# Substitutions in a minibinder against a DNA-binding response regulator

The surface covered in this case belonged to a DNA-binding response regulator from Gammaproteobacteria. It was formed by helices and neighbouring loops, and it mixed leucine, isoleucine and methionine side chains with polar groups and charged residues. The binder was a helical protein of 67 residues.

Target sequence: MADILIVDAADQIKSEFSAERASVQYAENEMQALNKSAGSSSAIILLHYEARKNQTPEYIKQLNSVPQSKVVVIAQALSDKDILACLMAGAQGYIKIKDLGRYSERLLSAISKGEAWISRRMTAELLNILRSA

Starting binder: NKEIPIIVSLIRNYLAIMRSGAKVSKEDKKEIHRIIGKRLKKYKEVAEEEGDEEFMEVVKEYIEVNQ

A model of the two together, with the target as the first chain:
């Protein structure tokens, strides 16, 4: 059973997300999310970008301080710059809200195995950043 | 140390990309491994002295994947 924490102040993820074999919790902000994830040995955190907008990368860093947490960013649409900022902060993937209904189970499986959920174009950009680091 | 969390995040992203089956050229892999190795060597002693378990875990994982 996967431990899923949904962080969504806009309440947009609940209706699109389906995972029959998952334990799902909800939080509206970072403090609730940190409190709930601290009681879990492993969690996949579905973080809605609109909760913090351009402050999302800092929020991801805080969530990553929870051991073995895995953060996936969810939004209607993000620019490549904003996606990249989230990945650099430690997010393991990005998925559009419209894709959750179709890909929820595959997303959870990939993330729990340690795989990334990133487009080929964003993968190339991230690897270029690693080369220049 | 502010740089240790950044290098941990970069290594985690690299490992996640490689686990996803992304195709990375042999030349790019060699260069990325050189850069990561240099950064790990630079910070290993500090991380051990500070007891940074996250850094040590990501180092262990990185070595296992790249053997």
């Amino acid at each position: 059973m996967a431990d899923i924490l949904i962080v969504d102040a806009a309440d947009q993820i609940k209706s699109e997300f389906s995972a029959e074999r998952a334990s799902v919790q909800y939080a509206e902000n970072e403090m609730q999310a940190l409190n709930k994830s601290a009681g879990s040995s492993s969690a996949i955190i579905l973080l809605h970008y609109e909760a913090r907008k351009n402050q999302t990368p800092e929020y991801i860093k805080q969530l990553n301080s929870v051991p073995q947490s895995k953060v996936v960013v969810i939004a209607q649409a993000l620019s490549d710059k904003d996606i990249l900022a989230c990945l650099m902060a430690g997010a393991q993937g990005y998925i559009k809200i419209k894709d959750l209904g179709r890909y929820s189970e595959r997303l959870l499986s990939a993330i729990s195995k340690g795989e990334a959920w990133i487009s080929r174009r964003m993968t190339a950009e991230l690897l270029n950043i690693l080369r220049s680091a | 140390n502010k740089e240790i969390p950044i290098i941990v995040s970069l290594i985690r992203n690299y490992l996640a990309i490689m686990r996803s089956g992304a195709k990375v050229s042999k030349e790019d892999k060699k260069e990325i491994h050189r850069i990561i190795g240099k950064r790990l060597k630079k910070y290993k002693e500090v991380a051990e002295e500070e007891g940074d378990e996250e850094f040590m875990e990501v180092v262990k994982e990185y070595i296992e994947v790249n053997q």

All structures and outcomes here were computed rather than measured, with each effect resting on a structure prediction model's score for the interface. Each candidate was made from the best design so far and compared with it. The starting binder had no reliably predicted position on the target.

## N13W/R39Y

The first candidate put aromatic rings in place of N13 in the binder's first helix and R39 in its second. Neither original residue had known contacts. The candidate ranked worse and was not kept. Its placement was also uncertain, so no contact could explain the result.

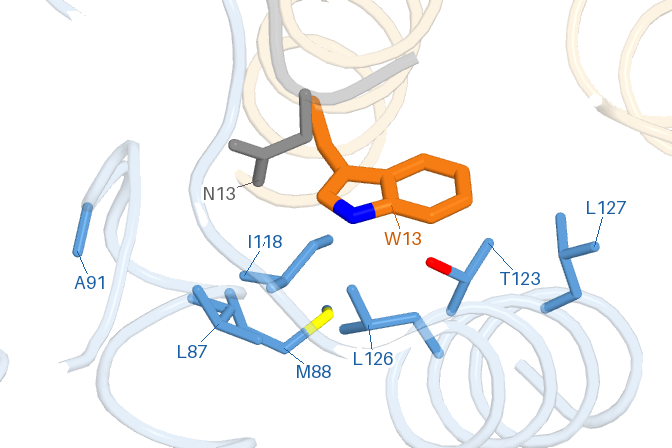
N13W is shown near target L87, M88 and L126, with the old side chain gray, the new one orange and the target's residues blue. The close-ups each come from a single predicted structure, whose polar contacts are dashed; the discussion ignores those that don't recur across predictions.

## L10F/S20N

Two first-helix residues, both without assignable partners, were enlarged: leucine to phenylalanine and serine to asparagine. Computed binding went down. The model still could not place the binder, and the two effects could not be separated.

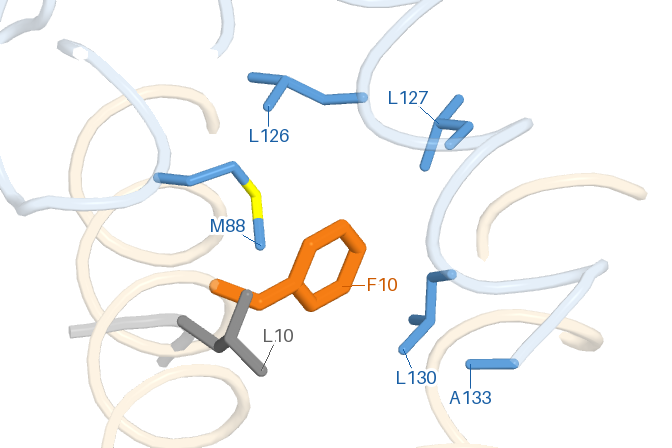
L10F is shown with target M88, L126, L130 and A133.

## R39A

This substitution removed a long, positive side chain of unknown contacts from the second helix. It came out behind in the prediction, again without a dependable structure to say why.

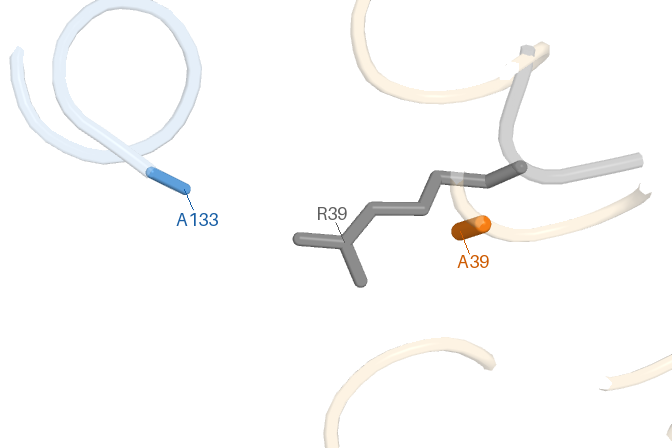
R39A is shown with target A133.

## L10Q/A16Q

Polar glutamines replaced two nonpolar first-helix residues whose partners were undefined. The pair underperformed in silico, and the binding mode remained unresolved. A less hydrophobic helix may have had less to offer the target, though no contacts supported that reading.

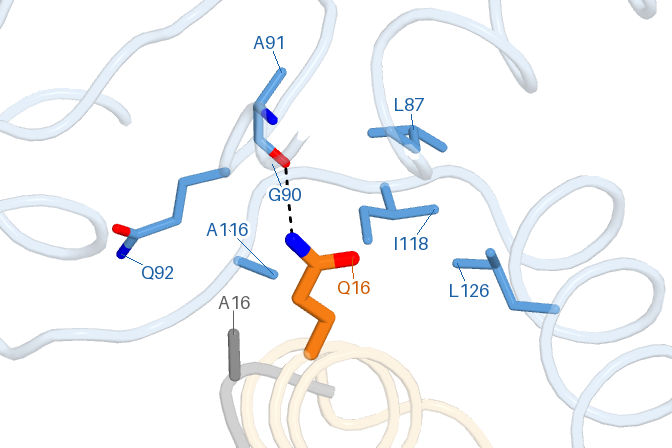
A16Q is shown among target L87, Q92, A116, I118 and L126.

## N13F/V24Y

Aromatic residues went in at N13 and at V24, in the loop after the first helix, neither of which had established contacts. This candidate was inferior by the score and gave no trustworthy complex. The starting sequence remained the best design so far.

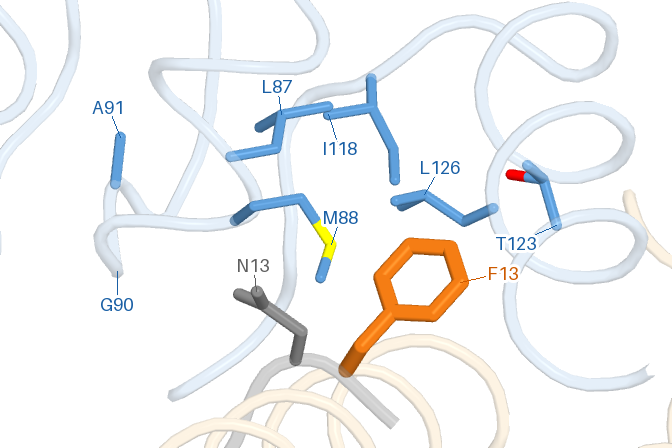
N13F is shown with target L87, M88, I118 and L126.

## S9A/A16I

Serine became alanine and alanine became isoleucine, two turns apart on the first helix, where contacts were still unknown. The candidate ranked better, and both substitutions were carried forward.

The model now placed the binder with confidence. Binder I16 lay against target Q92, A116, I118 and L126, while A9 only grazed target M88. A branched hydrocarbon plausibly filled a largely nonpolar patch that alanine was too short to reach. The contacts pointed to I16, but neither substitution was tested alone.

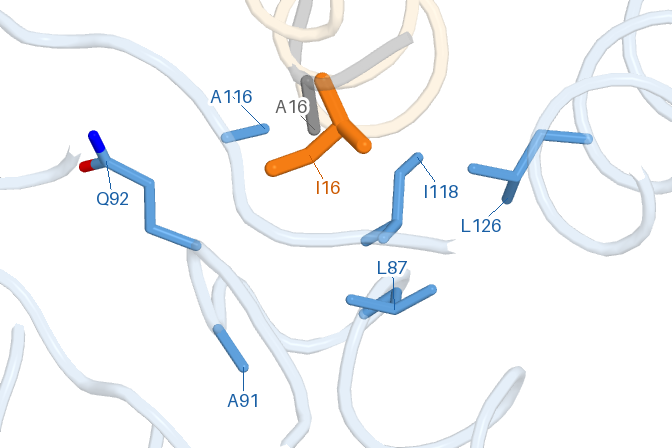
A16I is shown with target Q92, A116, I118 and L126, with the old binder laid onto the new pose.

## D28Q/E54W

Binder D28, in the second helix, formed a salt bridge with target R131, and E54, in the third, brushed target K61. With both acids replaced, computed binding went down sharply and the placement became unreliable. Glutamine could not supply the charge for the salt bridge, but the tryptophan might equally have been responsible.

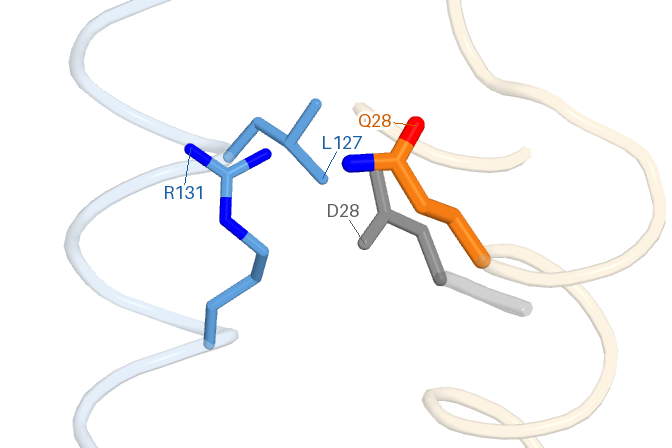
D28Q is shown with target L127 and R131, with the variant laid onto the earlier design's pose.

## I16K/R19K

Lysines replaced two first-helix residues. I16 had occupied the patch around target I118, and R19 had rested on target E115 and A116, sharing a backbone-to-backbone hydrogen bond with A116. The candidate came out far behind in the prediction, with no well-defined complex. R19K preserved the charge, so the likelier cause was the charged group that I16K brought to a nonpolar site.

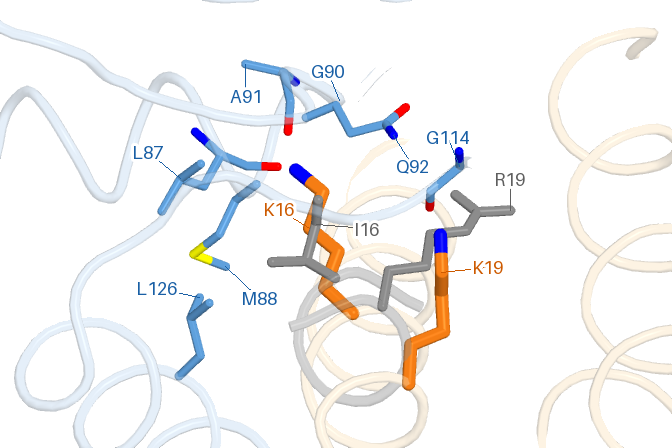
I16K/R19K is shown with target L87, Q92, G114 and L126, with the variant laid onto the earlier design's pose.

## A9E/R12F

In the first helix, A9 had lightly touched target M88, and R12 had lain across target M88, A89 and G90. Glutamate and phenylalanine at these positions ranked far worse, and the model lost its hold on the binder's position. An acid beside methionine or a rigid ring against the target backbone could each have fitted poorly.

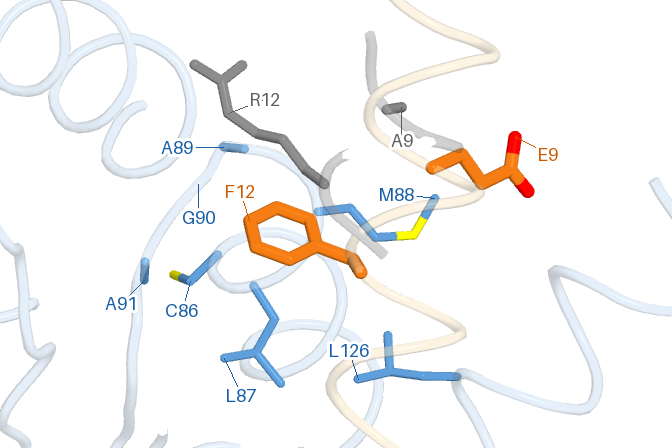
R12F/A9E is shown with target L87, M88, A89 and G90, with the variant laid onto the earlier design's pose.

## L10K/S20L

Binder L10 had met target L130 and A133, and S20 had sat against target I118. The candidate made the first position charged and the second larger and nonpolar. It underperformed badly in silico and could not be placed reliably. Lysine may have spoiled a hydrophobic contact, or leucine may have crowded I118.

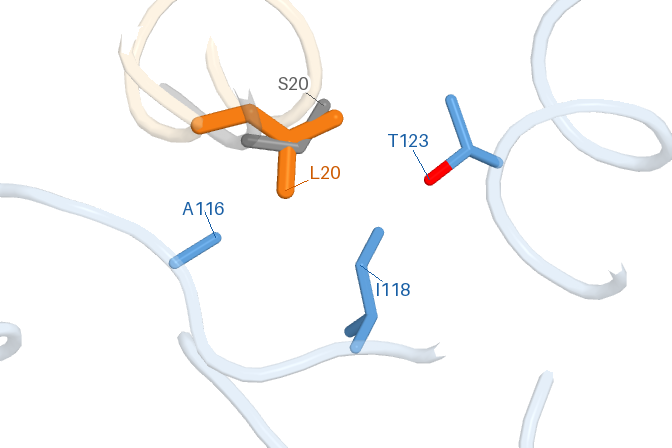
S20L is shown with target A116, I118 and T123.

## E54W

This candidate changed only E54, the third-helix glutamate in marginal contact with target K61. It was far inferior by the score, and its binding mode was uncertain. So small a contact did not explain the drop, although a lost attraction to lysine or the bulk of tryptophan could have contributed. Since E54W was this costly alone, the earlier D28Q/E54W result said little about D28.

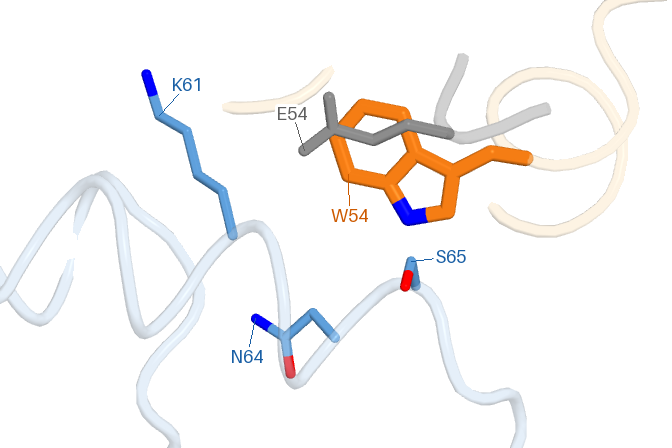
E54W is shown with target K61, N64 and S65.

## R12N/R19K

Both first-helix arginines were exchanged. R12 had covered target M88 to G90, and R19 had contacted target E115 and A116. The pair came out ahead in the prediction and joined S9A/A16I in the best design so far.

Binder N12 rested on target M88 and hydrogen-bonded to its backbone, while K19 kept the contacts of the arginine, including the backbone hydrogen bond. Binder A9 also settled more fully on M88, and E54 on K61. The short amide may have let the helix sit closer, although the credit could not be divided. That K19 was tolerated here strengthened the case against I16K.

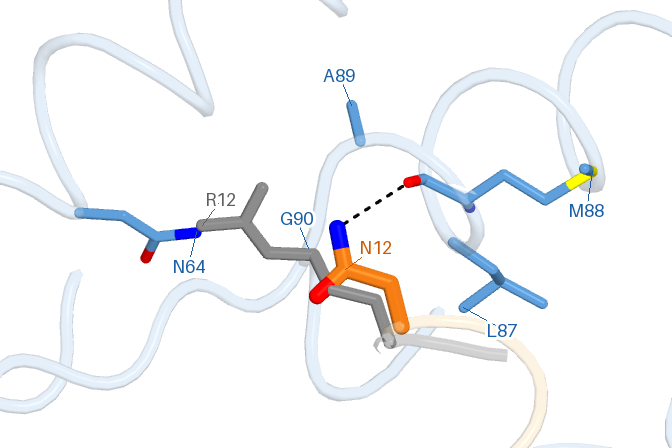
R12N is shown with target L87, M88, A89 and G90.

## N13L

Binder N13, in the middle of the first helix, touched target L126 and L130 and hydrogen-bonded to the backbone of L126. Leucine has a similar size but no polar side-chain atoms. Computed binding went up by a large margin, and the substitution was kept.

L13 reached target L84, L87 and M88 as well as L126 and L130. Elsewhere, binder N12 gained contact with target G90, and I35 with R131. Filling this hydrophobic pocket was probably worth more than the lost hydrogen bond. The earlier aromatic residues at this position may have been too bulky, but they came with other substitutions and in a binder that could not be placed.

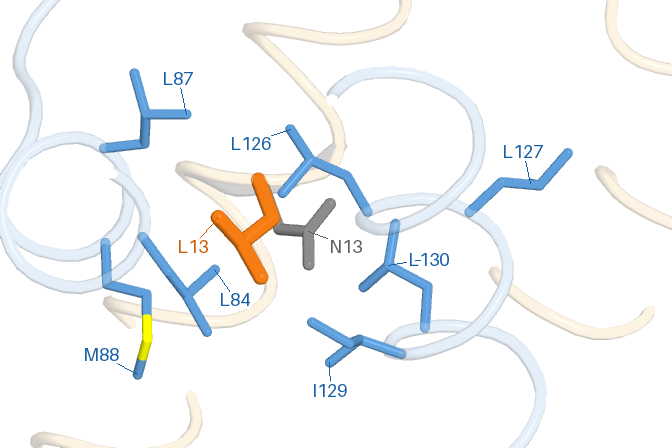
N13L is shown among target L84, L87, M88, L126 and L130.

## L13V/I16R

Valine replaced L13 in its leucine-rich pocket, and arginine replaced I16, which then touched target Q92, A116 and I118. The candidate ranked far worse and had no credible placement. Shortening one nonpolar side chain while charging its neighbour probably weakened the centre of the interface, in line with the result for I16K/R19K.

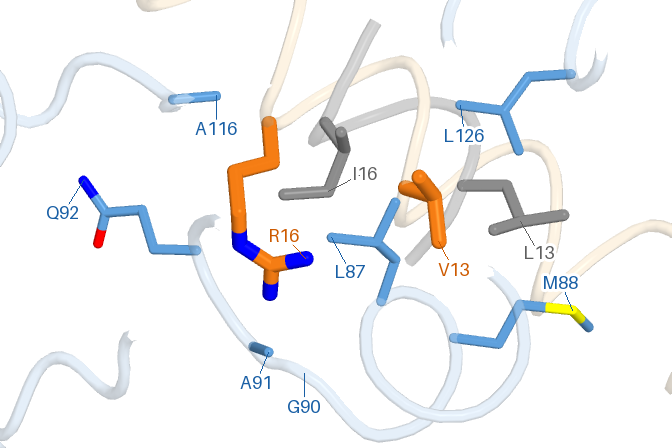
L13V/I16R is shown with target L87, M88, Q92, A116 and L126.

## L13V/I35F

Here the same shortening of L13 was paired with phenylalanine at I35, a second-helix residue lying on target R131 and A133. The pair came out well behind in the prediction.

This time the complex remained defined. V13 kept target M88, L126 and L130 but no longer reached L84 or L87. F35 contacted L130 and A133, leaving R131, and binder I17 traded target T123 for L130. Valine appeared too short for the pocket, though the phenylalanine may have added to the loss.

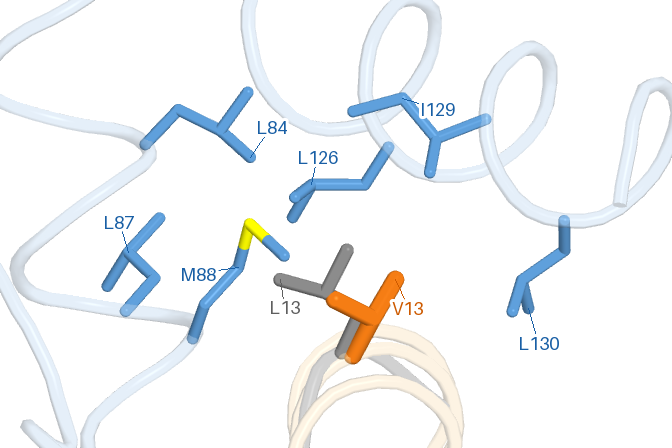
L13V is shown with target L84, L87, M88, L126 and L130.

## L10V

Binder L10, which spanned target L130 and A133, was shortened by one carbon. The candidate was inferior by the score.

V10 retained L130 but lost A133. Binder I17 picked up target L130, while N12 lost G90 and I35 lost R131. Leucine's extra reach seemed to help seat the helix, and valine's lower helix propensity may also have counted.

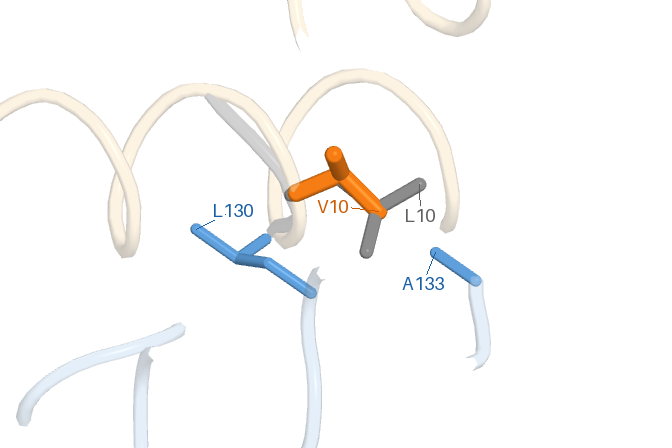
L10V is shown with target L130 and A133.

## L10W/D28R

Tryptophan replaced L10 against target L130 and A133, and arginine replaced D28, which lay against target R131 in a salt bridge. Computed binding went down steeply.

W10 kept both of the leucine's partners, whereas R28 touched target L127 and brought its positive charge close to R131. Binder Y14 lost target L130, I35 lost R131, and E54 lost K61. Repulsion in place of a salt bridge was a likely cause, but the large ring could also have shifted the binder.

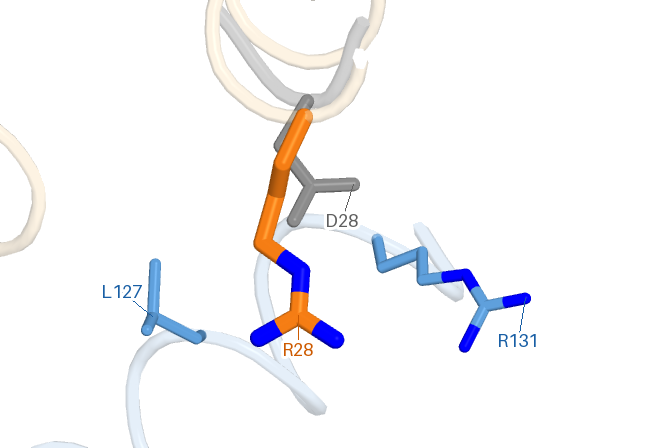
D28R is shown with target L127 and R131.

## The final design

The best design overall carried S9A/R12N/N13L/A16I/R19K, all in the first helix. It ranked far better than the start, and its interface was predicted with confidence.

Final binder: NKEIPIIVALINLYLIIMKSGAKVSKEDKKEIHRIIGKRLKKYKEVAEEEGDEEFMEVVKEYIEVNQ

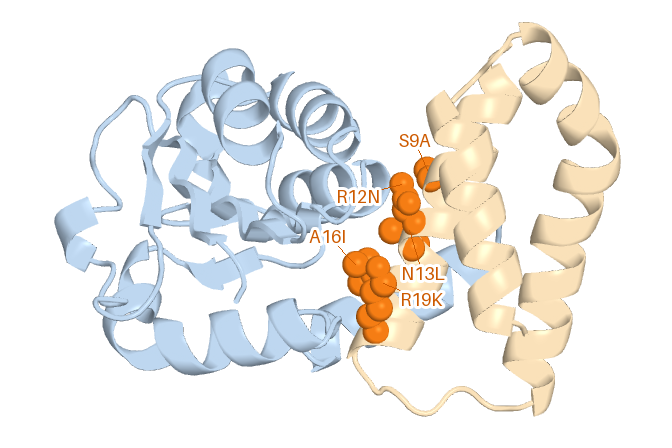
The whole final complex is shown with the target pale blue, the binder pale orange and the side chains that differ from the start as orange spheres.

## What the target wanted from a binder

The predictions favored a helix presenting medium-sized aliphatic side chains. The clearest case was leucine at binder position 13, filling the pocket of target L84, L87, M88, L126 and L130. Isoleucine suited position 16, beside target A116 and I118, and leucine suited position 10, reaching L130 and A133. Binder Y14, I17, I32 and I35 extended this nonpolar face, mainly along the target helix from T123 to R131.

Around that core, the favored design had small residues at 9 and 20, and an asparagine at 12 and a lysine at 19 that hydrogen-bonded to target backbone, the lysine through its own main chain. Acids at 28 and 54 faced target R131 and K61.

The predictions argued most directly against valine at 10 and tryptophan at 54, each tested alone, as was the loss of R39, whose role remained unexplained. Paired substitutions also cautioned against valine at 13, polar or charged residues at 10 and 16, aromatic rings at 10 and 13, and a positive charge facing target R131.